Mutations in a minibinder against a Streptomyces VCBS repeat-containing protein

Target, a VCBS repeat-containing protein or one domain of it: MTTAYRGYAYVPSGGDLAEGLVARDSVGNLWYYDRQFAYGKPYATRAKVGGGWQIYNQLTAGADLNGDGRPDLLARDTSGVLWLYKGTGSATAPYATRVKVGAGWQIYNQLSLTGDLTDDGKADAIARDTSGVLWLYKGTGSTTAPFTTRTKIGSGWSIYNSVL

Starting binder, 89 residues: DKELLKQLDEIKELFKKLQKKGLTKLEFKVFFFEIYKIYMQTSNKEVKKVVYERLEALKKVEAHFKVNKKGAAAKRMEKMMKELKKALQ

This is the structural model for those sequences.
Amino acid sequence: MTTAYRGYAYVPSGGDLAEGLVARDSVGNLWYYDRQFAYGKPYATRAKVGGGWQIYNQLTAGADLNGDGRPDLLARDTSGVLWLYKGTGSATAPYATRVKVGAGWQIYNQLSLTGDLTDDGKADAIARDTSGVLWLYKGTGSTTAPFTTRTKIGSGWSIYNSVL
Amino acid sequence: DKELLKQLDEIKELFKKLQKKGLTKLEFKVFFFEIYKIYMQTSNKEVKKVVYERLEALKKVEAHFKVNKKGAAAKRMEKMMKELKKALQ
């Protein structure tokens, strides 16, 4: 059950922001990397988030879903249940205890936490179904009901599986 | 590296195909965020150069899609292009 997976995250500092990258290794450990390598430095510090992340078949991170100023992470398990991990702002313990978003997310072949696509000040997510239709899930700013009813963004997104 | 360059090529080809079909403003923003994700994954100068070229292409058509120049996507793109220009010197 080990799957290598690369995720994306950033941790705002409240001023000039340090953004980070989250990556899962082949044995299920999740790592947080400081964005400094994105400024041309070869390496930033990394912190082990924890083990056991192999239970998820998709991870996406990098946006603040609940408006607390800390980037969050979404993880879908193999039963199609989507979980929200709230960001803590700490590099050594970057995520809080998970909260269930809902079931039925197995219908999508890609999920991406994108930030504010709709210019309403709340982070959004997109999802592509197996027919190549791209769906918008507008953020609500709440962890208990983080997304509104989906709306269609467009079709024809099925040709390149690596896009998203 | 090589996988990221492949992803950039796939994004370019999909953009061209959807542009012929009629690209919406939200679809335009999605392409920006796809390129942004690659930007976040790379320290490779060649990959950064291709990312910059793709962002320049998107910026040229930005006004055509009526993207809010004060919106989050536009501000992020401008900051990223400034950082890339400095890094590629």
């Amino acid at each position: 059950m080990t799957t290598a997976y690369r995720g994306y995250a950033y941790v705002p500092s409240g001023g000039d922001l340090a953004e980070g990258l989250v990556a899962r290794d082949s044995v299920g450990n999740l790592w947080y990397y400081d964005r400094q390598f994105a400024y041309g430095k070869p390496y930033a510090t990394r912190a082990k988030v924890g083990g056991g992340w192999q239970i998820y078949n998709q991870l996406t991170a990098g946006a603040d879903l609940n408006g607390d100023g800390r980037p969050d992470l979404l993880a879908r398990d193999t039963s199609g249940v989507l979980w929200l991990y709230k960001g803590t702002g700490s590099a050594t313990a970057p995520y809080a205890t998970r909260v269930k978003v809902g079931a039925g997310w197995q219908i999508y072949n890609q999920l991406s936490l994108t930030g504010d696509l709709t210019d309403d000040g709340k982070a959004d997510a997109i999802a592509r179904d197996t027919s190549g239709v791209l769906w918008l899930y507008k953020g609500t700013g709440s962890t208990t009901a983080p997304f509104t009813t989906r709306t269609k963004i467009g079709s024809g997104w099925s040709i390149y599986n690596s896009v998203l | 590296d090589k996988e990221l360059l492949k992803q950039l090529d796939e994004i370019k080809e999909l953009f061209k195909k959807l542009q012929k079909k009629g690209l919406t403003k939200l679809e335009f923003k999605v392409f920006f965020f796809e390129i942004y994700k690659i930007y976040m994954q790379t320290s490779n100068k060649e990959v950064k150069k291709v990312v910059y070229e793709r962002l320049e292409a998107l910026k040229k058509v930005e006004a055509h899609f009526k993207v809010n120049k004060k919106g989050a996507a536009a501000k992020r793109m401008e900051k990223m292009m400034k950082e890339l220009k400095k890094a590629l010197q």

The target site combined nonpolar residues, including Leu117, Ile126, Leu134, Ile153, Trp157 and Val163, with acidic loop residues such as Asp16, Glu19 and Asp119. The binder met it mainly through helices 1 and 2. All structures and binding effects here were predicted by computation, not measured. Each step mutated the reference, meaning the best binder so far.

Step 1 combined p.Glu10Trp in helix 1 with p.Gly71Tyr in a loop, and the modelled interface deteriorated. Glu10 had rested on target Tyr160 and hydrogen-bonded to target Ser162, while Gly71 grazed target Asp119. The variant could not be placed reliably, leaving the cause unclear.

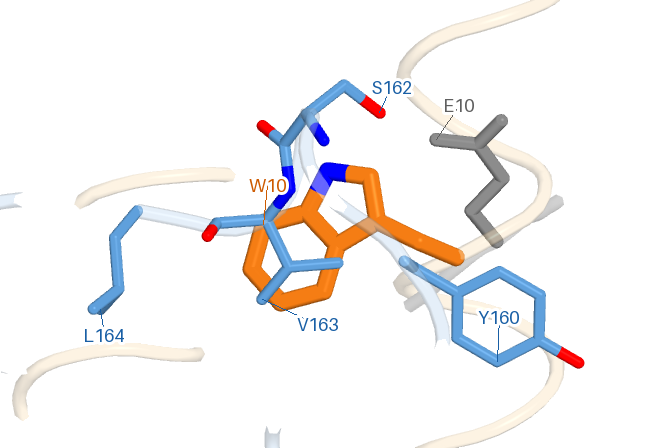
Binder p.Glu10Trp, overlaid on the earlier pose near target Tyr160 and Ser162, with the old side chain gray, the new orange and target residues blue. Throughout, dashed lines are the polar contacts of just the one model drawn; some don't hold up in repeat predictions, and the text doesn't count them.

With p.Glu34Met and p.Asn68Arg in step 2, the modelled interface improved. In helix 2, Glu34 had contacted target Val163; methionine also reached target Trp157 and Leu164, a nonpolar patch that probably suited it better than a carboxylate. In the loop, Arg68 settled against the oppositely charged target Asp119, which asparagine had only brushed. The pose shifted, and both mutations entered the reference with their contributions unseparated.

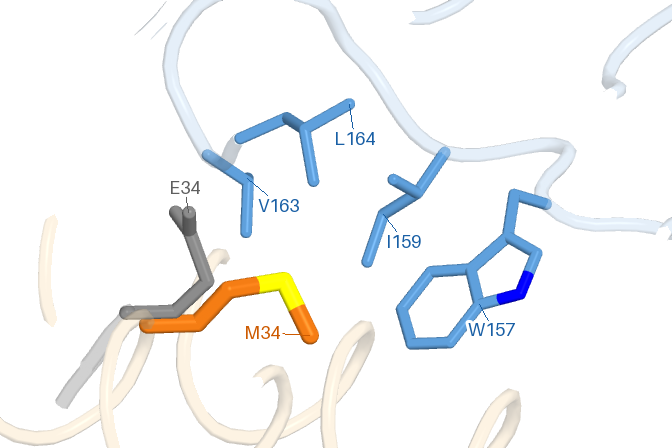
Binder p.Glu34Met beside target Trp157, Val163 and Leu164.

Step 3, p.Glu27Asp with p.Lys37Arg in helix 2, was predicted to be harmful. The shorter Asp27 lost the hydrogen bond to target Trp157 and most contact with target Ile153. Arg37 kept lysine's bond to the target Leu164 backbone but approached the positive target Arg6 in a shifted pose. Lost reach or charge repulsion could have been responsible.

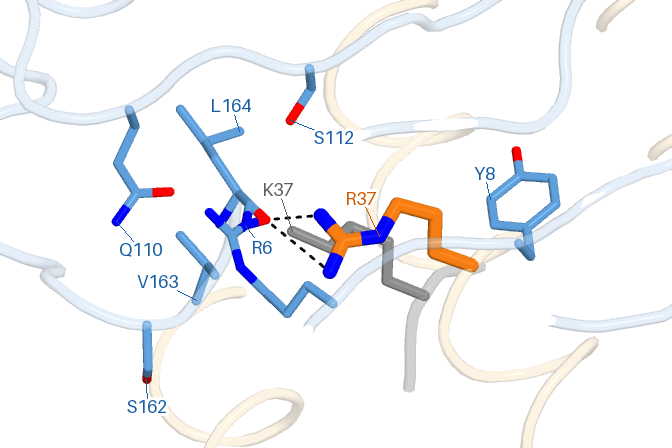
Binder p.Lys37Arg among target Arg6, Tyr8 and Leu164.

Step 4 introduced p.Thr24Asn and p.Met40Ile, and the modelled interface improved. Loop residue Asn24 hydrogen-bonded to the backbone of target Ile153, which threonine had scarcely reached. In helix 2, Ile40 gave up methionine's packing against target Glu19 and Leu21 but kept a backbone bond to target Arg35. Binder Lys21 also gained bonds to target Ser155, so added polar contacts may have outweighed lost packing. Both mutations were carried forward.

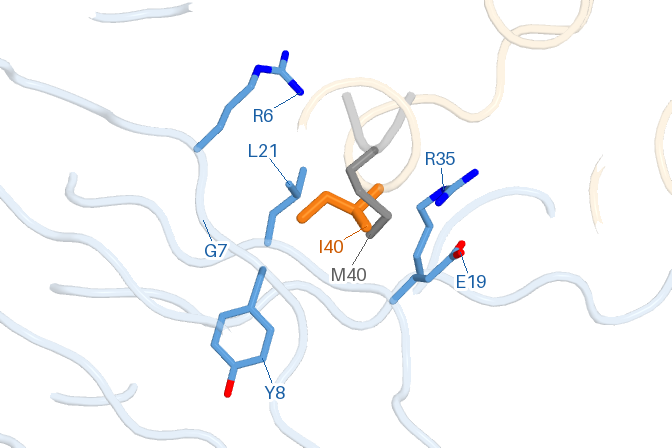
Binder p.Met40Ile near target Glu19, Leu21 and Arg35.

In step 5, p.Phe31Tyr and the reversion p.Arg68Asn were together predicted to be harmful. Tyr31 in helix 2 largely lost phenylalanine's contact with target Trp157, perhaps because its hydroxyl fitted poorly there. Asn68 retreated from target Asp119, consistent with a role for arginine, though not proof of one.

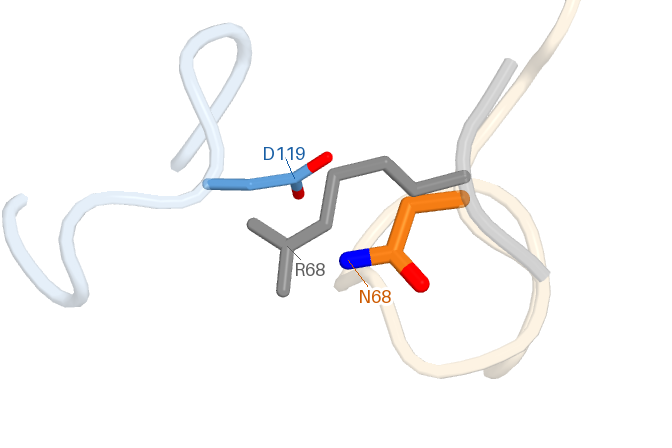
Binder p.Arg68Asn beside target Asp119.

Step 6 paired p.Glu27Asp with p.Arg76Lys, and the modelled interface deteriorated sharply. Asp27 again failed to hydrogen-bond to target Trp157, suggesting that glutamate's length mattered. Position 76 in helix 4 traded a glancing contact with target Leu17 for one with target Glu19. The pose moved, and binder Lys21 lost its bonds to target Ser155.

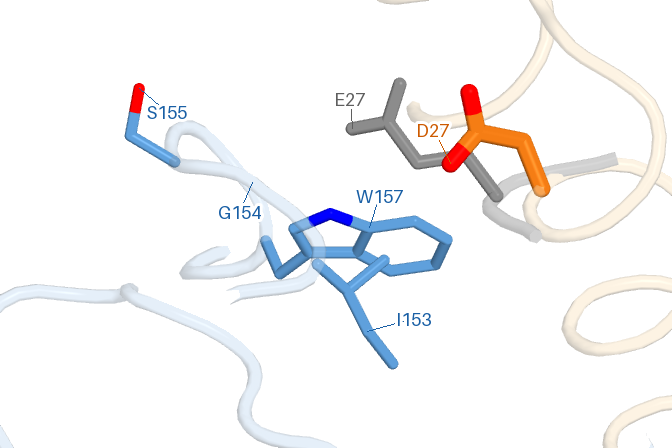
Binder p.Glu27Asp near target Ile153 and Trp157.

On its own, p.Ala72Leu in step 7 was predicted to be very harmful. Ala72 in helix 4 had sat against target Asp116, its backbone bonded to target Asp119. Leucine added contact with target Asp16 but lost that bond, plausibly because its bulk hindered the backbone's approach.

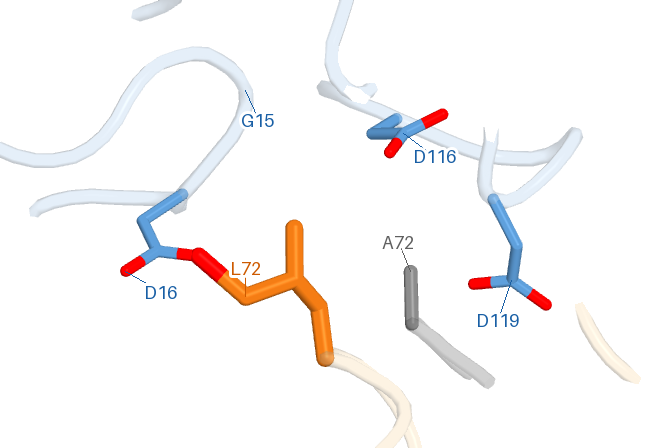
Binder p.Ala72Leu among target Asp16, Asp116 and Asp119.

After p.Glu10Phe and p.Ala72His in step 8, the modelled interface deteriorated. Phe10 lay against target Asn161 instead of Tyr160. His72 retained alanine's contacts, including the backbone bond, and added target Gly115, so size alone did not dictate that bond's loss. Elsewhere, hydrogen bonds from binder Lys21 and Lys37 disappeared, which may have contributed.

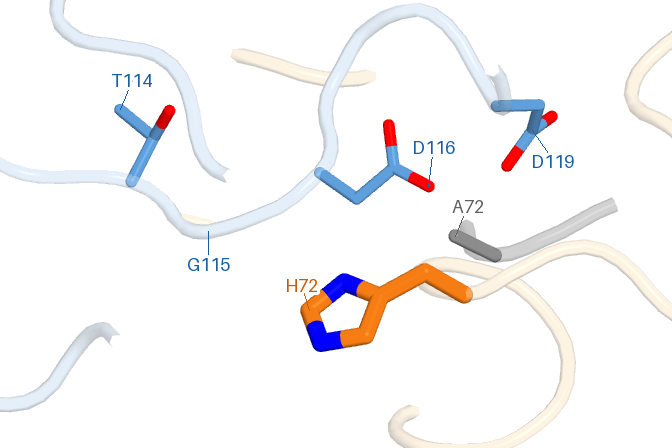
Binder p.Ala72His near target Gly115, Asp116 and Asp119.

Step 9 brought p.Tyr39Glu and p.Thr42Ile, a pair predicted to be strongly harmful. Binder Tyr39 in helix 2 had bonded through its backbone to target Arg35, which loop residue Thr42 skimmed. Neither replacement held a steady contact, despite glutamate's complementary charge. The binder shifted and its Arg68 left target Asp119, suggesting a wider disturbance.

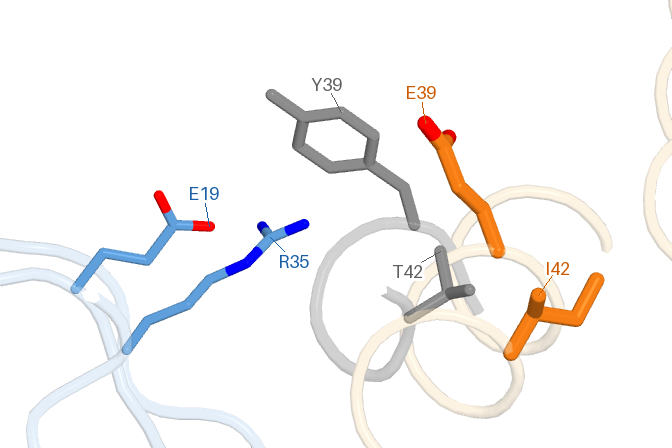
Binder p.Tyr39Glu and p.Thr42Ile with target Glu19 and Arg35.

With p.Leu26Val and p.Glu83Leu in step 10, the modelled interface deteriorated greatly. Leu26 in helix 2 had bridged target Leu117 and Ile153, whereas the shorter valine reached only the latter. Leu83 in helix 4 removed a negative charge near target Glu19 but made no lasting contact; any relief of repulsion was apparently insufficient.

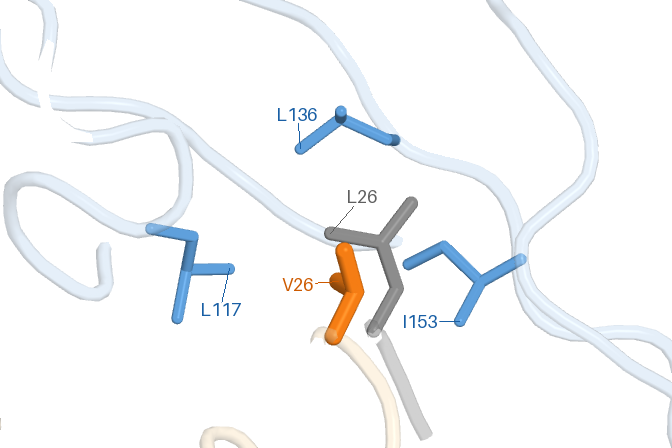
Binder p.Leu26Val beside target Leu117, Leu136 and Ile153.

Step 11, p.Glu10Gly plus p.Ser43Ala, was predicted to be harmful. Glycine gave up the contact with target Tyr160 and may also have loosened helix 1. Loop position 43 had no persistent target contact with either side chain.

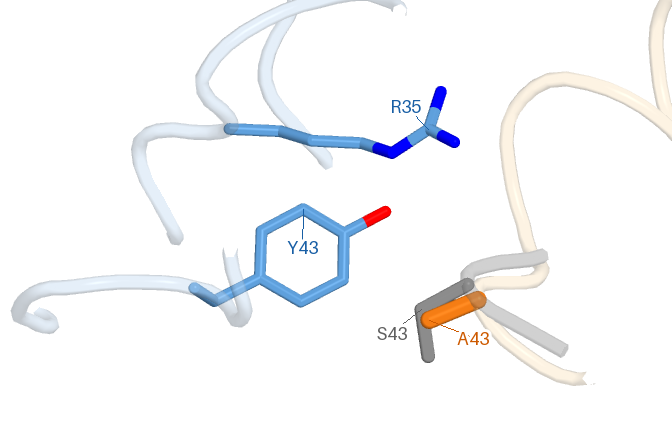
Binder p.Ser43Ala with target Arg35 and Tyr43.

Step 12 made p.Lys21Arg and p.Tyr39Leu, and the modelled interface deteriorated. Lys21 in helix 1 had bonded to both the backbone and side chain of target Ser155. Arginine kept only the backbone bond, perhaps because its broader tip fitted less well. Leu39 lost the backbone bond to target Arg35.

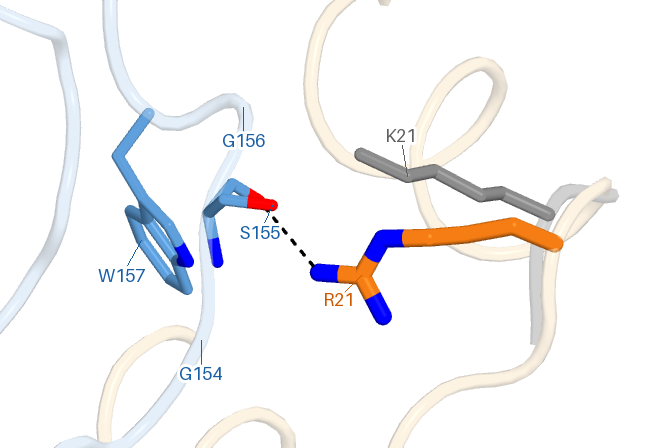
Binder p.Lys21Arg near target Ser155 and Gly156.

The step 13 mutations, p.Phe31Met and p.Arg68Pro, were predicted to be very harmful. Met31 still lay against target Trp157, but Pro68 hardly met target Asp119. The pose changed, and binder Ala72 lost its contacts with target Asp116 and Asp119. Proline's restricted backbone may have reshaped the loop leading into helix 4.

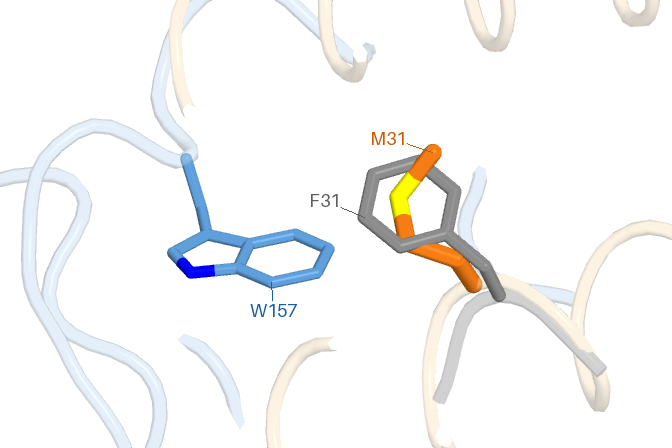
Binder p.Phe31Met beside target Trp157.

In step 14, p.Gln7Ser and p.Leu18Ile altered helix 1, and the modelled interface deteriorated markedly. Gln7 had bonded to target Ser162 and touched target Val163; serine made only a bond to the target Ser162 backbone. Ile18 preserved contact with target Gly156 and Trp157. These modest changes did not readily explain so large an effect, although binder Arg68 and Ala72 also lost packing.

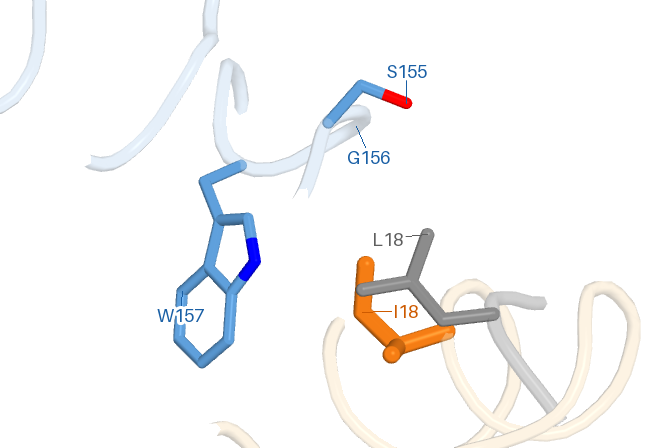
Binder p.Leu18Ile near target Gly156 and Trp157.

Step 15 consisted of p.Lys79Arg alone, which was predicted to be helpful. Lys79 in helix 4 had lacked a steady partner, whereas arginine formed a salt bridge with target Asp16. Its longer reach and forked, positive tip probably suited that carboxylate. Although binder Tyr39 lost its backbone bond to target Arg35, this variant became the reference.

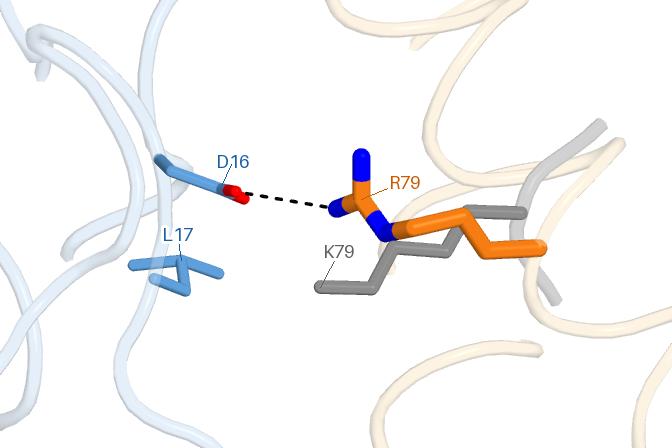
Binder p.Lys79Arg beside target Asp16 and Leu17.

With p.Val30Arg in step 16, the modelled interface deteriorated severely. Val30 in helix 2 had nestled among target Ile126, Leu134 and Trp157. No dependable pose emerged for the variant, but a long, charged side chain was probably incompatible with that hydrophobic pocket.

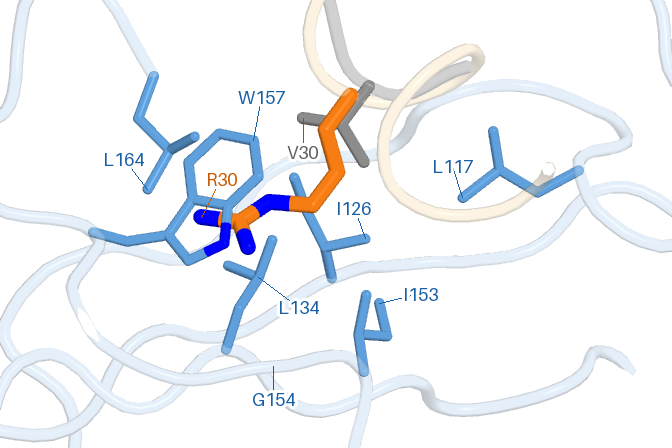
Binder p.Val30Arg, overlaid on the earlier pose among target Ile126, Leu134 and Trp157.

Step 17 joined p.Glu10Gln to p.Arg76Val and was predicted to be strongly harmful. Gln10 kept contact with target Tyr160 but lost target Ile159. In this reference, Arg76 lay against target Leu17 and bonded to the target Thr114 backbone. Valine, short and without a side-chain donor, did neither, which may have contributed to the accompanying shift in pose.

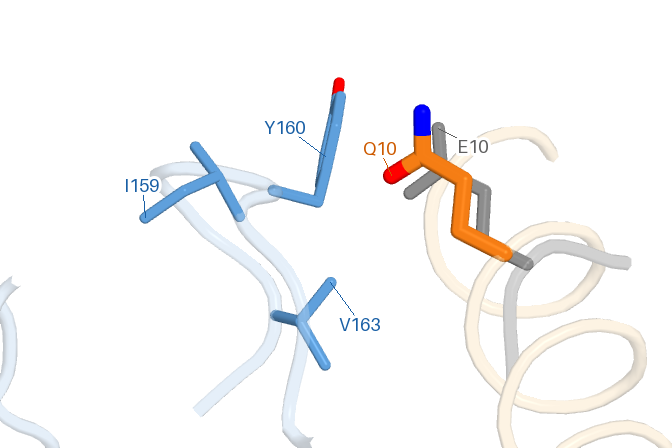
Binder p.Glu10Gln near target Ile159 and Tyr160.

Step 18 placed p.Lys29Tyr and p.Met34Val in helix 2, and the modelled interface deteriorated greatly. Tyr29 lost lysine's salt bridge to target Asp119 and its bond to the target Leu117 backbone. Val34 still met target Val163 and Leu164 but fell short of target Trp157. Both lost charge and lost reach were plausible causes.

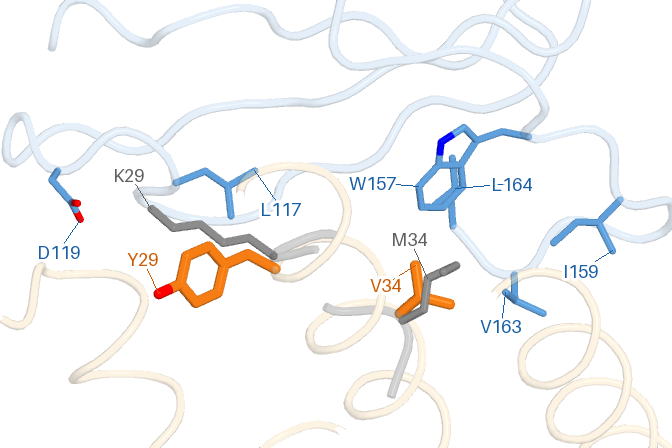
Binder p.Met34Val and p.Lys29Tyr with target Leu117, Asp119, Trp157 and Val163.

The best design was the step 15 reference, carrying p.Thr24Asn, p.Glu34Met, p.Met40Ile, p.Asn68Arg and p.Lys79Arg. Its interface was confidently modelled and predicted to be far better than the starting one.

Final binder: DKELLKQLDEIKELFKKLQKKGLNKLEFKVFFFMIYKIYIQTSNKEVKKVVYERLEALKKVEAHFKVRKKGAAAKRMERMMKELKKALQ

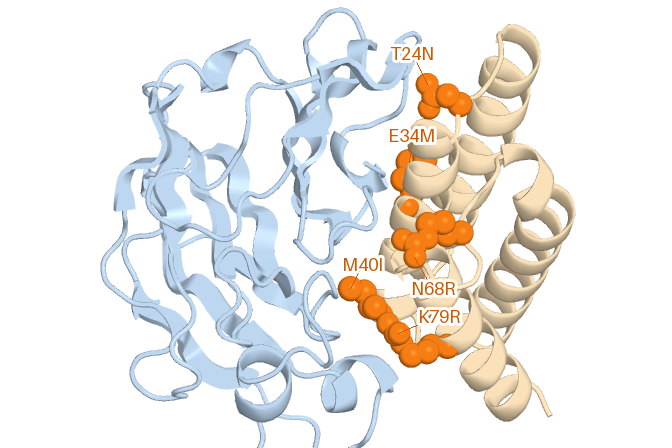
The final complex, with the target pale blue, the binder pale orange and side chains differing from the start as orange spheres.

The predictions favored a hydrophobic center: binder Leu14, Leu18, Val30, Phe31 and Met34 around target Trp157, Leu26 spanning target Leu117 and Ile153, and Phe33 against target Ile126. At its edge they favored polar groups able to reach their partners, with Glu27 bonding to target Trp157 and Asn24 to the target Ile153 backbone. Along the acidic loops they favored long, positive side chains: Lys29 and Arg68 at target Asp119, Arg76 beside target Leu17, and Arg79 at target Asp16, the only gain isolated by a single mutation.

The clearest things to avoid, by prediction, were arginine at binder position 30 and leucine at 72. Shortening binder residues 26, 27 or 34, removing the charge at 29, 68 or 76, and replacing binder Glu10 or Tyr39 were also disfavored, though that evidence came only from paired mutations.